A lone histidine stood among the acidic and oily side chains on one face of the sarcoplasmic calcium-binding protein-like protein from Lingula unguis. That protein was the target for a 124-residue nanobody, which a script edited step by step.

The target sequence: MPFDYPLVTGTEHWRRKMRTVFRGLDSNGDGLVTKEDYVKSAQRAAQYLNLNEKQARAQLDLRLAISRIVNAKDDEDGMEPVVTEEEYINRRIETFNDRHFRQEMYPVIISAEFSTMDTNGDGLISHEEFAAYCCSFNIPTGYSKKMFDVLDVNNDGVISIEEFGQGHVDFWLGEDPNSKYNEFIGPLVD

The starting nanobody: QVQLVESGGGLVQAGGSLRLSCAASGFTFDDYTMAWFRRAPGKEREFVAAIFPAFNNSFYTDSVKGRFTISRDHAKNTVSLQMNSLRPEDTAVYYCAATESLAFIERERRYDYWGQGTRVTVSA

A model of the two together, with the target as the first chain:
């Protein structure tokens, strides 16, 4: 679980993972991630899954909530609408090491993200539904199958919240360059 | 104009219960994290509990977990703090606060709006 992981120290491998996420979100390639990039992230997932209005609103609310959490800075007032790649990385170190985040918020974020993919509410997500998660980070969906198969530990063609959560925690908090979860959001950038 | 108005404070014996309420107006209540802080005599104001808008979850300081429950009523734009098994060390002025932030919510500088406080005294 999140609180069992060592604190993030910001190794080069871990930073490479965060750069991969940042560059997927930076939809126009200008080196800045904005609130609009998170709106587009939600729109990509909603369009991919053909979500109804209520489901699409849930995707949007989730992405905006996450952006407010992970772009927050301890010593700043107000919301942070625009970040550079370096700011993105540094704020994640602060946020992911915060005790409140690890113990209380992150498990809820995992559950919320899982729930937005689980469109029929059966507690399981398909490869197609997981591919929408890749879409939200602007990763070509063709890369999703390999990681889906890693997450599907019992090889039953669906993944549970426990399987999704293990890969999620390891990708975002882990610093092991040999982890099988390192391409949770697709191939890493240089 | 933003207002947060606390009520429900008073004198109670140790082991007793009290329910605080905070009426909110002048902002989009459903979009805000609502929190309770307290200031004991001679001490700095400290975080007690918060309830989030997006995830319908709550966070508590360790000393009140299992005894206090924060809740919100979206129809009435109120946030409440049910305080059970009260101890003399719970004696404080209790403040309602609001922020749009979802991170570092135990830090009082995150909070844009504050009530005037309601006094709770727990006698031995």
């Amino acid at each position: 679980m999140p609180f069992d992981y060592p604190l993030v120290t910001g190794t080069e491998h871990w930073r490479r993972k965060m750069r991969t996420v940042f560059r997927g979100l930076d939809s126009n390639g200008d080196g800045l991630v904005t609130k609009e990039d998170y709106v587009k992230s939600a729109q990509r997932a909603a369009q991919y899954l053909n979500l109804n209005e209520k489901q699409a609103r849930a995707q949007l609310d989730l992405r905006l909530a996450i952006s407010r959490i992970v772009n927050a800075k301890d010593d700043e007032d107000g919301m942070e609408p625009v970040v550079t790649e370096e700011e993105y990385i540094n704020r994640r170190i602060e946020t992911f090491n915060d005790r409140h985040f690890r113990q209380e918020m992150y498990p809820v974020i995992i559950s919320a993200e899982f729930s937005t993919m689980d469109t029929n509410g059966d507690g399981l997500i398909s490869h197609e539904e997981f591919a929408a998660y890749c879409c939200s980070f602007n990763i070509p969906t063709g890369y999703s199958k390999k990681m889906f198969d890693v997450l599907d530990v019992n090889n039953d063609g669906v993944i549970s919240i426990e399987e999704f959560g293990q890969g999620h925690v390891d990708f975002w908090l882990g610093e092991d360059p040999n982890s099988k979860y390192n391409e949770f959001i697709g191939p890493l950038v240089d | 104009q933003v207002q947060l108005v606390e009520s429900g404070g008073g004198l109670v014996q140790a082991g007793g219960s009290l329910r605080l309420s905070c009426a909110a107006s002048g902002f989009t209540f459903d979009d805000y994290t609502m929190a309770w802080f307290r200031r004991a005599p001679g001490k700095e104001r400290e975080f007690v509990a918060a309830i989030f808008p997006a995830f319908n979850n709550s966070f508590y300081t360790d000393s009140v977990k299992g005894r206090f429950t924060i809740s919100r009523d979206h129809a009435k734009n109120t946030v409440s703090l049910q305080m059970n098994s009260l101890r003399p060390e719970d004696t404080a002025v209790y403040y309602c606060a609001a922020t749009e932030s979802l991170a570092f919510i135990e830090r009082e500088r995150r909070y844009d709006y504050w009530g005037q406080g309601t006094r709770v005294t727990v006698s031995a």

Nothing was measured in a lab: every structure and every outcome here was computed. Each step was built on the best design so far, called the reference, and compared with it. Numbering runs sequentially along each chain and follows no antibody scheme.

The first step made E100L/A103W/R109Y in CDR3, the nanobody's third binding loop. The starting design had no reliable placement on the target, so the old residues had no contacts to describe. Our calculations indicated that these edits disfavored complex formation. The variant could not be placed either, which left the decline unexplained, and the starting design remained the reference.

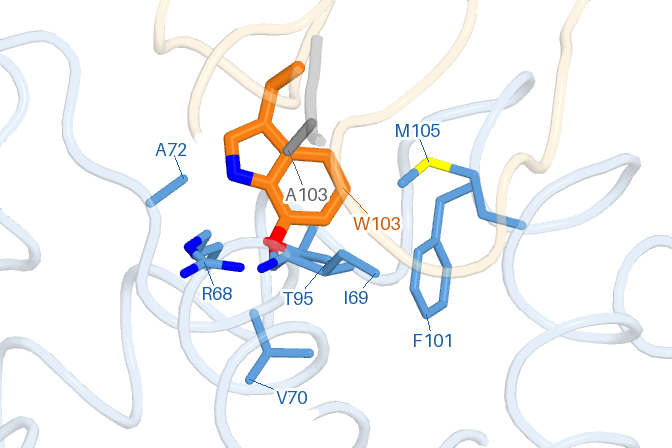
Binder edit A103W near target I69, A72, T95, F101 and M105, with the old side chain in gray, the new one in orange and target residues in blue. These views use one predicted model apiece and draw its polar contacts as dashes; the description keeps to bonds found in a majority of the models.

Step two paired an edit in CDR2 with one in CDR3, A54I/A103R, again replacing residues with no known partners. Given this pair, the model expected greatly improved binding, and it became the reference. The nanobody now had a definite pose. Its I54 rested on target A65, while R103 lay against target I69, A72 and T95 and hydrogen bonded to T95 and the backbone of I69. Arginine's long stem and polar tip plausibly suited that mixed surface, though the credit could not be divided between the edits.

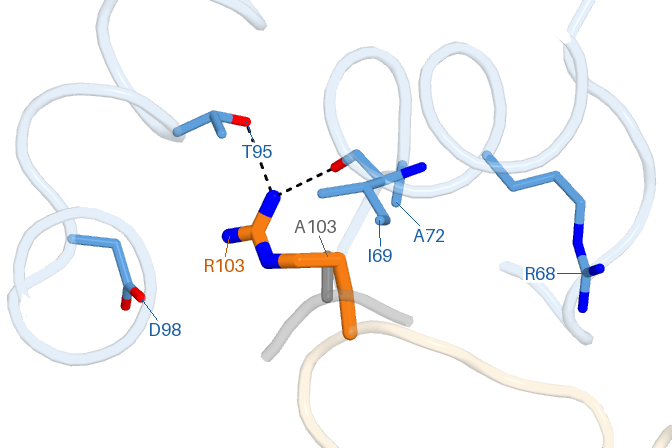
Binder edit A103R with target R68, I69, A72, T95 and D98.

Step three tried E106R, at a CDR3 glutamate that had no lasting contact with the target. The edit was predicted to leave binding about unchanged and was not kept. R106 leaned on the target's histidine, H100, hydrogen bonded to it and formed a salt bridge with target E104. Elsewhere, binder I54 and F55 picked up target D61 and A65, respectively, but F52 left target H100, and F55 left target M105 and I109. The gains and losses may have canceled.

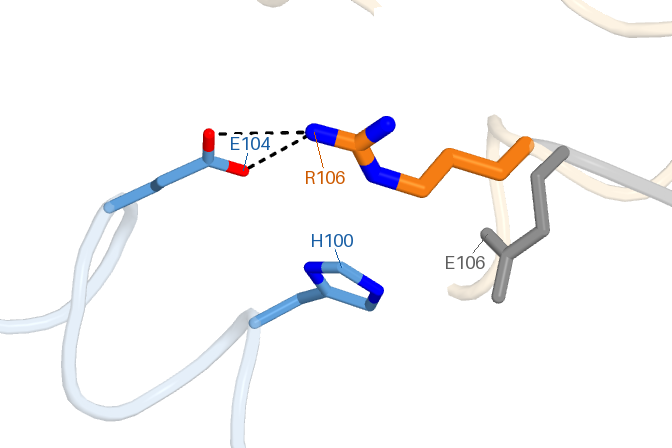
Binder edit E106R with target H100 and E104.

Step four was S58H/R110E. Binder S58 only grazed target E104, whereas R110 held a target loop through a salt bridge to D74 and hydrogen bonds to the backbone of K73, D74 and E76. Our calculations indicated that the pair strongly disfavored complex formation, and it was dropped. No dependable pose remained. A glutamate facing that acidic loop would probably be repelled, and it could not donate those hydrogen bonds, although the bulkier H58 may also have contributed.

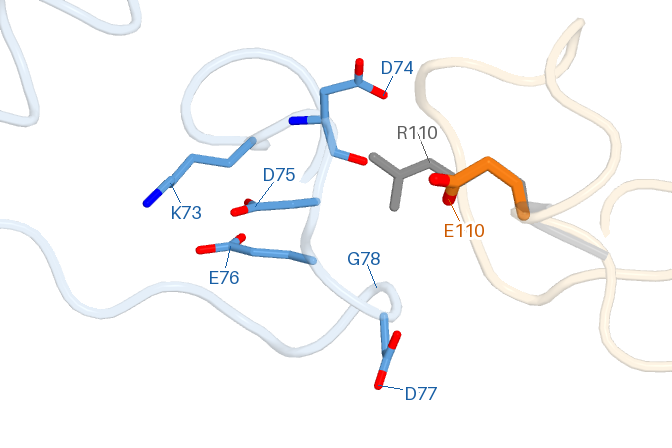
Binder edit R110E, laid onto the reference pose, beside the target loop from K73 to G78.

Step five made F55Y/N57K in CDR2. Binder F55 sat among target L62, M105, V108, I109 and A112, and N57 lay against target V108. Given these edits, the model expected sharply diminished binding, so the reference stood. The variant had no clear placement. Tyrosine's hydroxyl may have been costly to bury in so oily a patch, or lysine may have fitted poorly beside the target's valine.

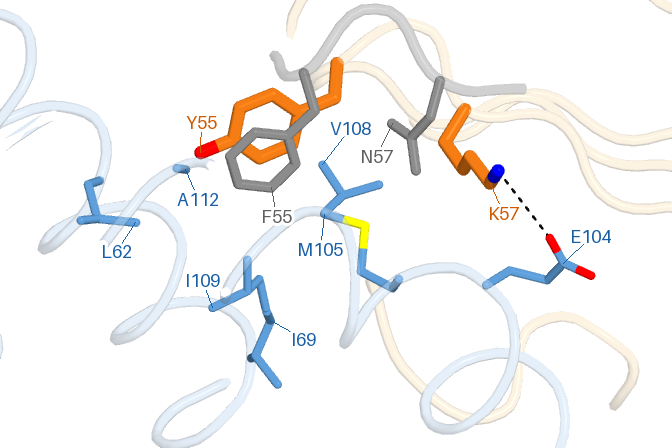
Binder edits F55Y/N57K with target L62, M105, V108, I109 and A112.

Step six combined F59Q/E106R. Binder F59 rested against target H100 and E104, while E106 still had no steady partner. The pair was predicted to strengthen binding and became the reference. R106 again engaged target H100 and E104, and Q59 only brushed those two and M105. Binder F55 added target A65 and I69, while F52 lost target H100 and R103 lost its hydrogen bond to target T95. Since E106R alone had been neutral, F59Q seemed to matter, by itself or together with the arginine, but the contacts did not settle why.

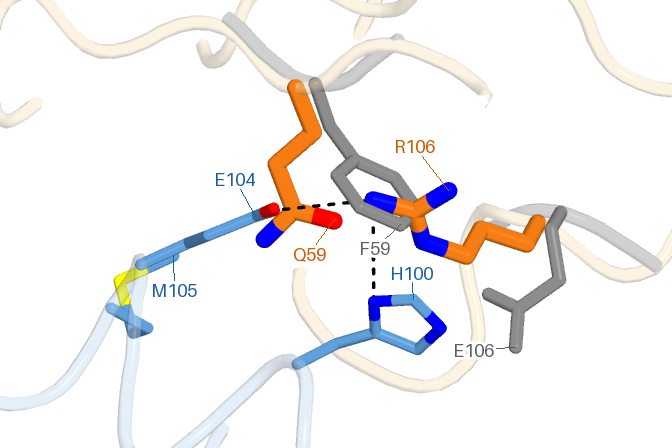
Binder edits F59Q/E106R with target H100, E104 and M105.

Step seven brought F55L/S101L/R103P. Binder F55 spanned the oily patch, and S101 hydrogen bonded to the backbone of target D77. R103 lay along target I69, A72 and T95 and formed a salt bridge with D98. By our calculations, the trio heavily disfavored complex formation, and it was discarded. The pose became uncertain. Proline was a natural suspect, since it removes the charge and constrains the loop's backbone, but this step could not single it out.

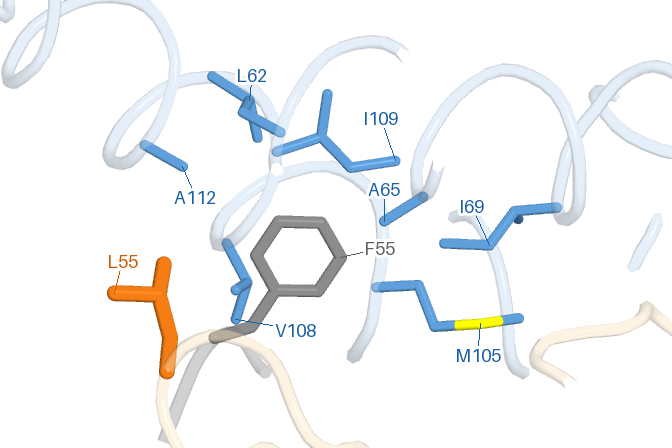
Binder edit F55L among target L62, A65, I69, M105, V108, I109 and A112.

Step eight took S101L alone, replacing the serine that bonded to the backbone of target D77. Given this edit, the model expected improved binding, and it was carried forward. L101 settled against target M79, and binder N57 gained a hydrogen bond to the backbone of target E104. A nonpolar contact was apparently worth more here than the serine's bond. The result also pointed to the other two edits, or the combination, as the trouble in step seven.

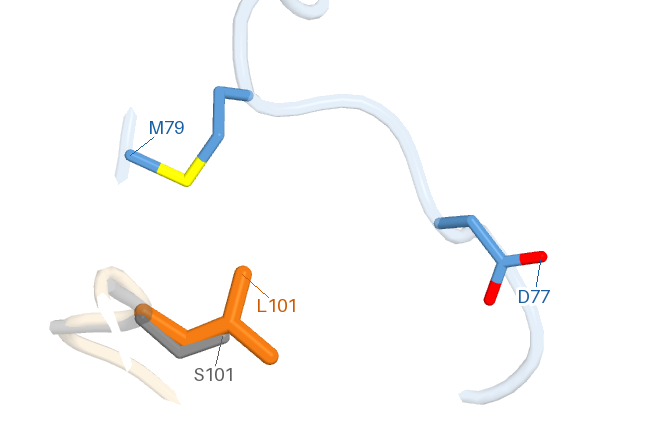
Binder edit S101L with target D77 and M79.

Step nine made F55L/Q59F/L102S. Binder F55 still covered the oily patch, Q59 skimmed target H100, E104 and M105, and L102 lay on target A65, R68 and I69. The set was predicted to strengthen binding and became the reference. L55 and S102 made only light contact, while the restored F59 pressed on target E104 and M105. Binder L101 moved onto target A65 and R68, and F52 reached target I69, although a salt bridge from binder D62 to target R99 was among the losses. The smaller side chains may have let their neighbors settle in, but no edit was isolated. With F55L tolerated here, R103P looked the likeliest cause of the fall in step seven.

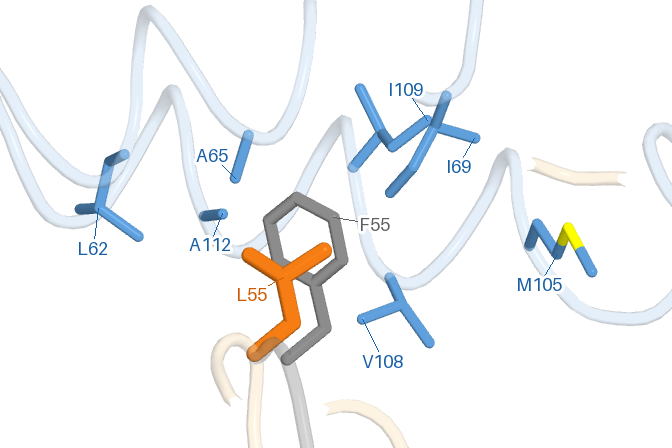
Binder edit F55L with target residues including L62, I69, V108 and A112.

Step ten tried E100D/R103V/R109N. Binder E100 hardly reached target G78. R103 touched target M105, hydrogen bonded to T95 and paired with D98, and R109 formed a salt bridge with target D74. Our calculations indicated that the edits strongly disfavored complex formation, so the reference was unchanged. In a shifted pose, D100 paired with target R68, V103 met target I69, F101 and M105, and N109 found no steady partner. Those new contacts probably could not repay the loss of two arginines facing acidic residues.

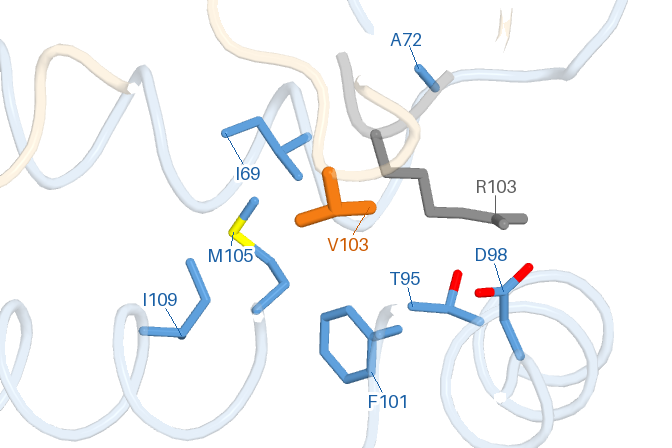
Binder edit R103V with target I69, T95, D98, F101 and M105.

Step eleven was N56D, at a CDR2 position with no persistent target contact. Given this edit, the model expected much weaker binding, and it was set aside. D56 had no steady partner either. Binder I54 traded target D61 for V108, N57 lost its hydrogen bond, and L101 left target R68. Direct contacts did not explain so large a fall. Longer-range repulsion from the acidic target, or a change in loop shape, might have been responsible.

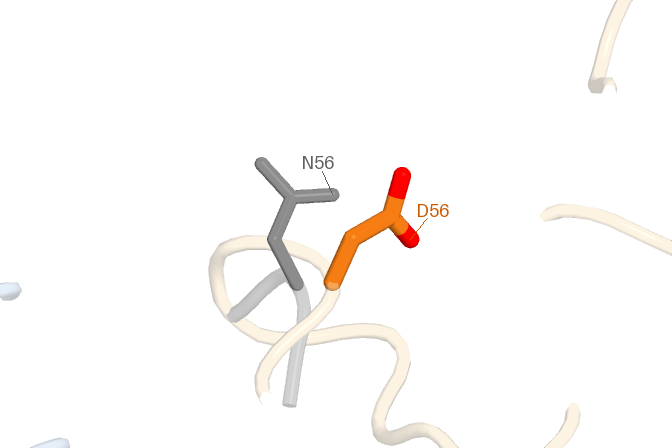
Binder edit N56D, with no target residue near enough to be drawn.

Step twelve made F59D, replacing the ring that lay on target E104 and M105. The edit was predicted to weaken binding severely and was rejected. The nanobody could no longer be placed with confidence. Both phenylalanine and neutral glutamine had served at this position, so a negative charge beside target E104 was a likelier problem than the missing ring.

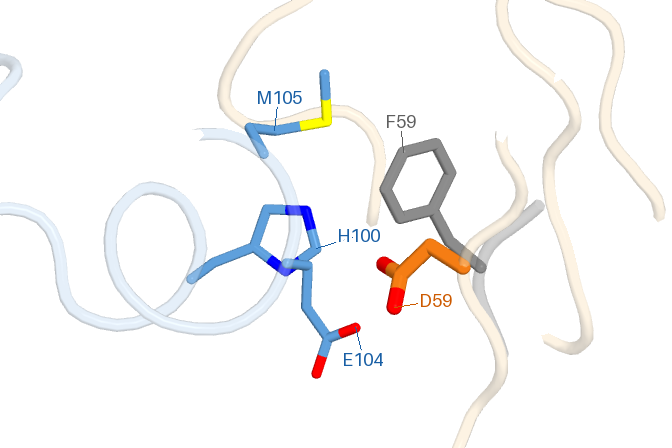
Binder edit F59D with target H100, E104 and M105.

Step thirteen tried F52I/N57A. Binder F52 rested on target I69 and M105, while N57 touched target V108 and bonded to the backbone of E104. Our calculations indicated that the pair was roughly neutral toward complex formation, and the reference stayed. I52 only skimmed the ring's former partners, and A57 kept the V108 contact without the hydrogen bond. New contacts from binder L55 to target I69 and from binder R103 to target F101 may have compensated.

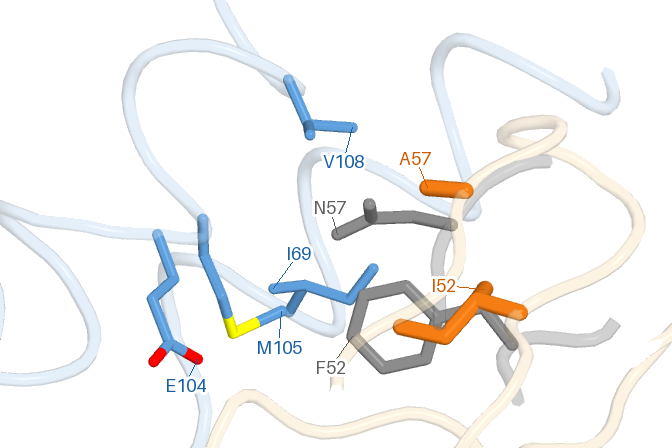
Binder edits F52I/N57A with target I69, E104, M105 and V108.

Step fourteen combined N57A/E100Y/F104G. Binder N57 held target E104 and V108 as before, E100 grazed target G78, and F104 lay across target A72, K73 and D74. Given this set, the model expected greatly diminished binding, and it was not adopted. No trustworthy pose emerged. Because N57A had just been tolerated in other company, suspicion fell on the added bulk of Y100 or on exchanging the F104 ring for a flexible glycine.

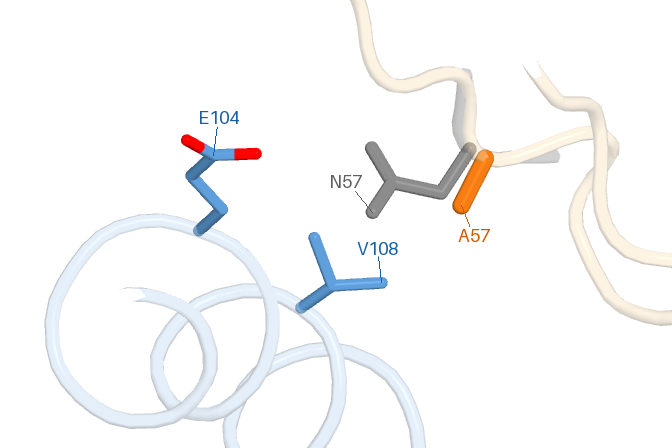
Binder edit N57A, laid onto the reference pose, with target E104 and V108.

Step fifteen made I54W, where the isoleucine sat against target D61, L62 and A65. The edit was predicted to weaken binding, so isoleucine stayed. W54 touched more of the target, reaching L62, A65, I69, I109 and A112, but binder N57 lost its hydrogen bond. The large ring may have pushed CDR2 out of a better fit.

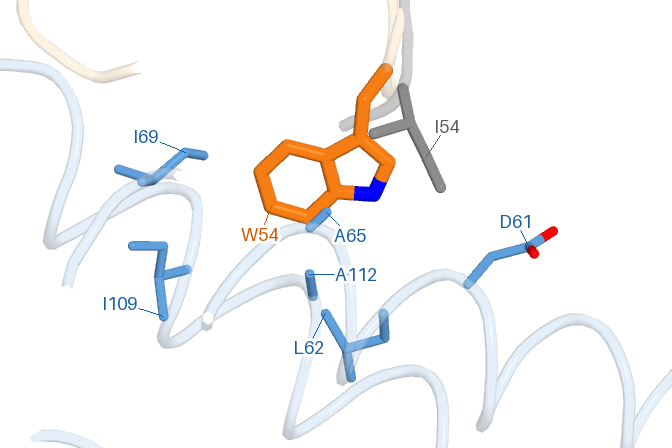
Binder edit I54W with target D61, L62, A65, I69, I109 and A112.

Step sixteen tried N57E, changing the asparagine that met target V108 and the backbone of E104. Our calculations indicated that this disfavored complex formation, and it was not kept. E57 still touched V108 but made no hydrogen bond. Alanine had given up the same bond in step thirteen at no net cost, which suggested that the extra negative charge near target E104 was to blame.

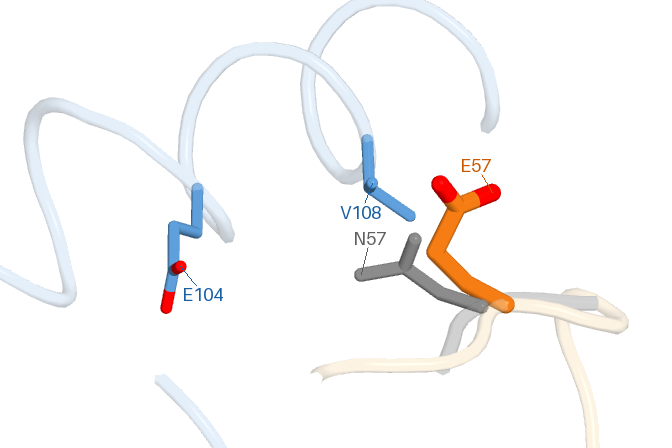
Binder edit N57E with target E104 and V108.

The best design overall was the one from step nine, carrying A54I/F55L/S101L/L102S/A103R/E106R, with position 59 back at its original phenylalanine. It had a confidently modelled interface and was predicted to bind far better than the start.

Its sequence: QVQLVESGGGLVQAGGSLRLSCAASGFTFDDYTMAWFRRAPGKEREFVAAIFPILNNSFYTDSVKGRFTISRDHAKNTVSLQMNSLRPEDTAVYYCAATELSRFIRRERRYDYWGQGTRVTVSA

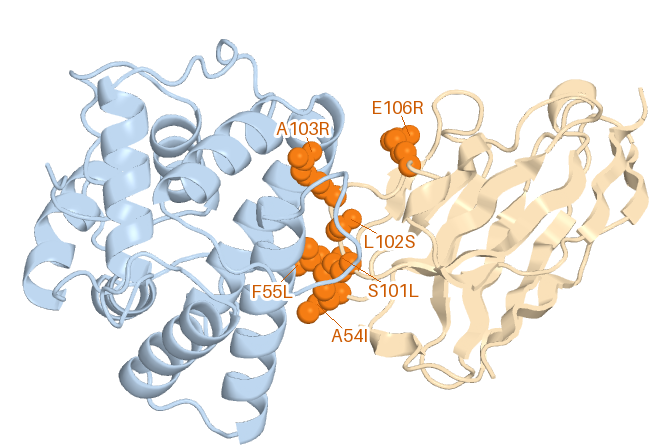
The whole final complex, with the target in pale blue, the binder in pale orange and the side chains that differ from the start as orange spheres.

For this target, the predictions favored a nonpolar center bordered by positive charge. Binder R103 reached target T95 and D98, R106 met target H100 and E104, and the framework's K65 also paired with target E104. At the target's acidic loop, binder R107 and R109 formed salt bridges with D74, R110 bonded to the backbone, and the F104 ring covered A72 through D74. Every variant that removed R103, F104, R109 or R110 fared worse, though each carried other edits too.

In the center, the predictions favored medium-sized hydrophobic side chains at binder positions 54 and 101, against the target helix bearing L62, A65 and I69. Uncharged residues suited binder positions 52, 55, 57 and 59, around target M105 and V108. The clearest thing to avoid was new negative charge in CDR2, since single acidic edits at 56, 57 and 59 each lowered predicted binding. Tryptophan at 54 lowered it too, despite touching more of the target.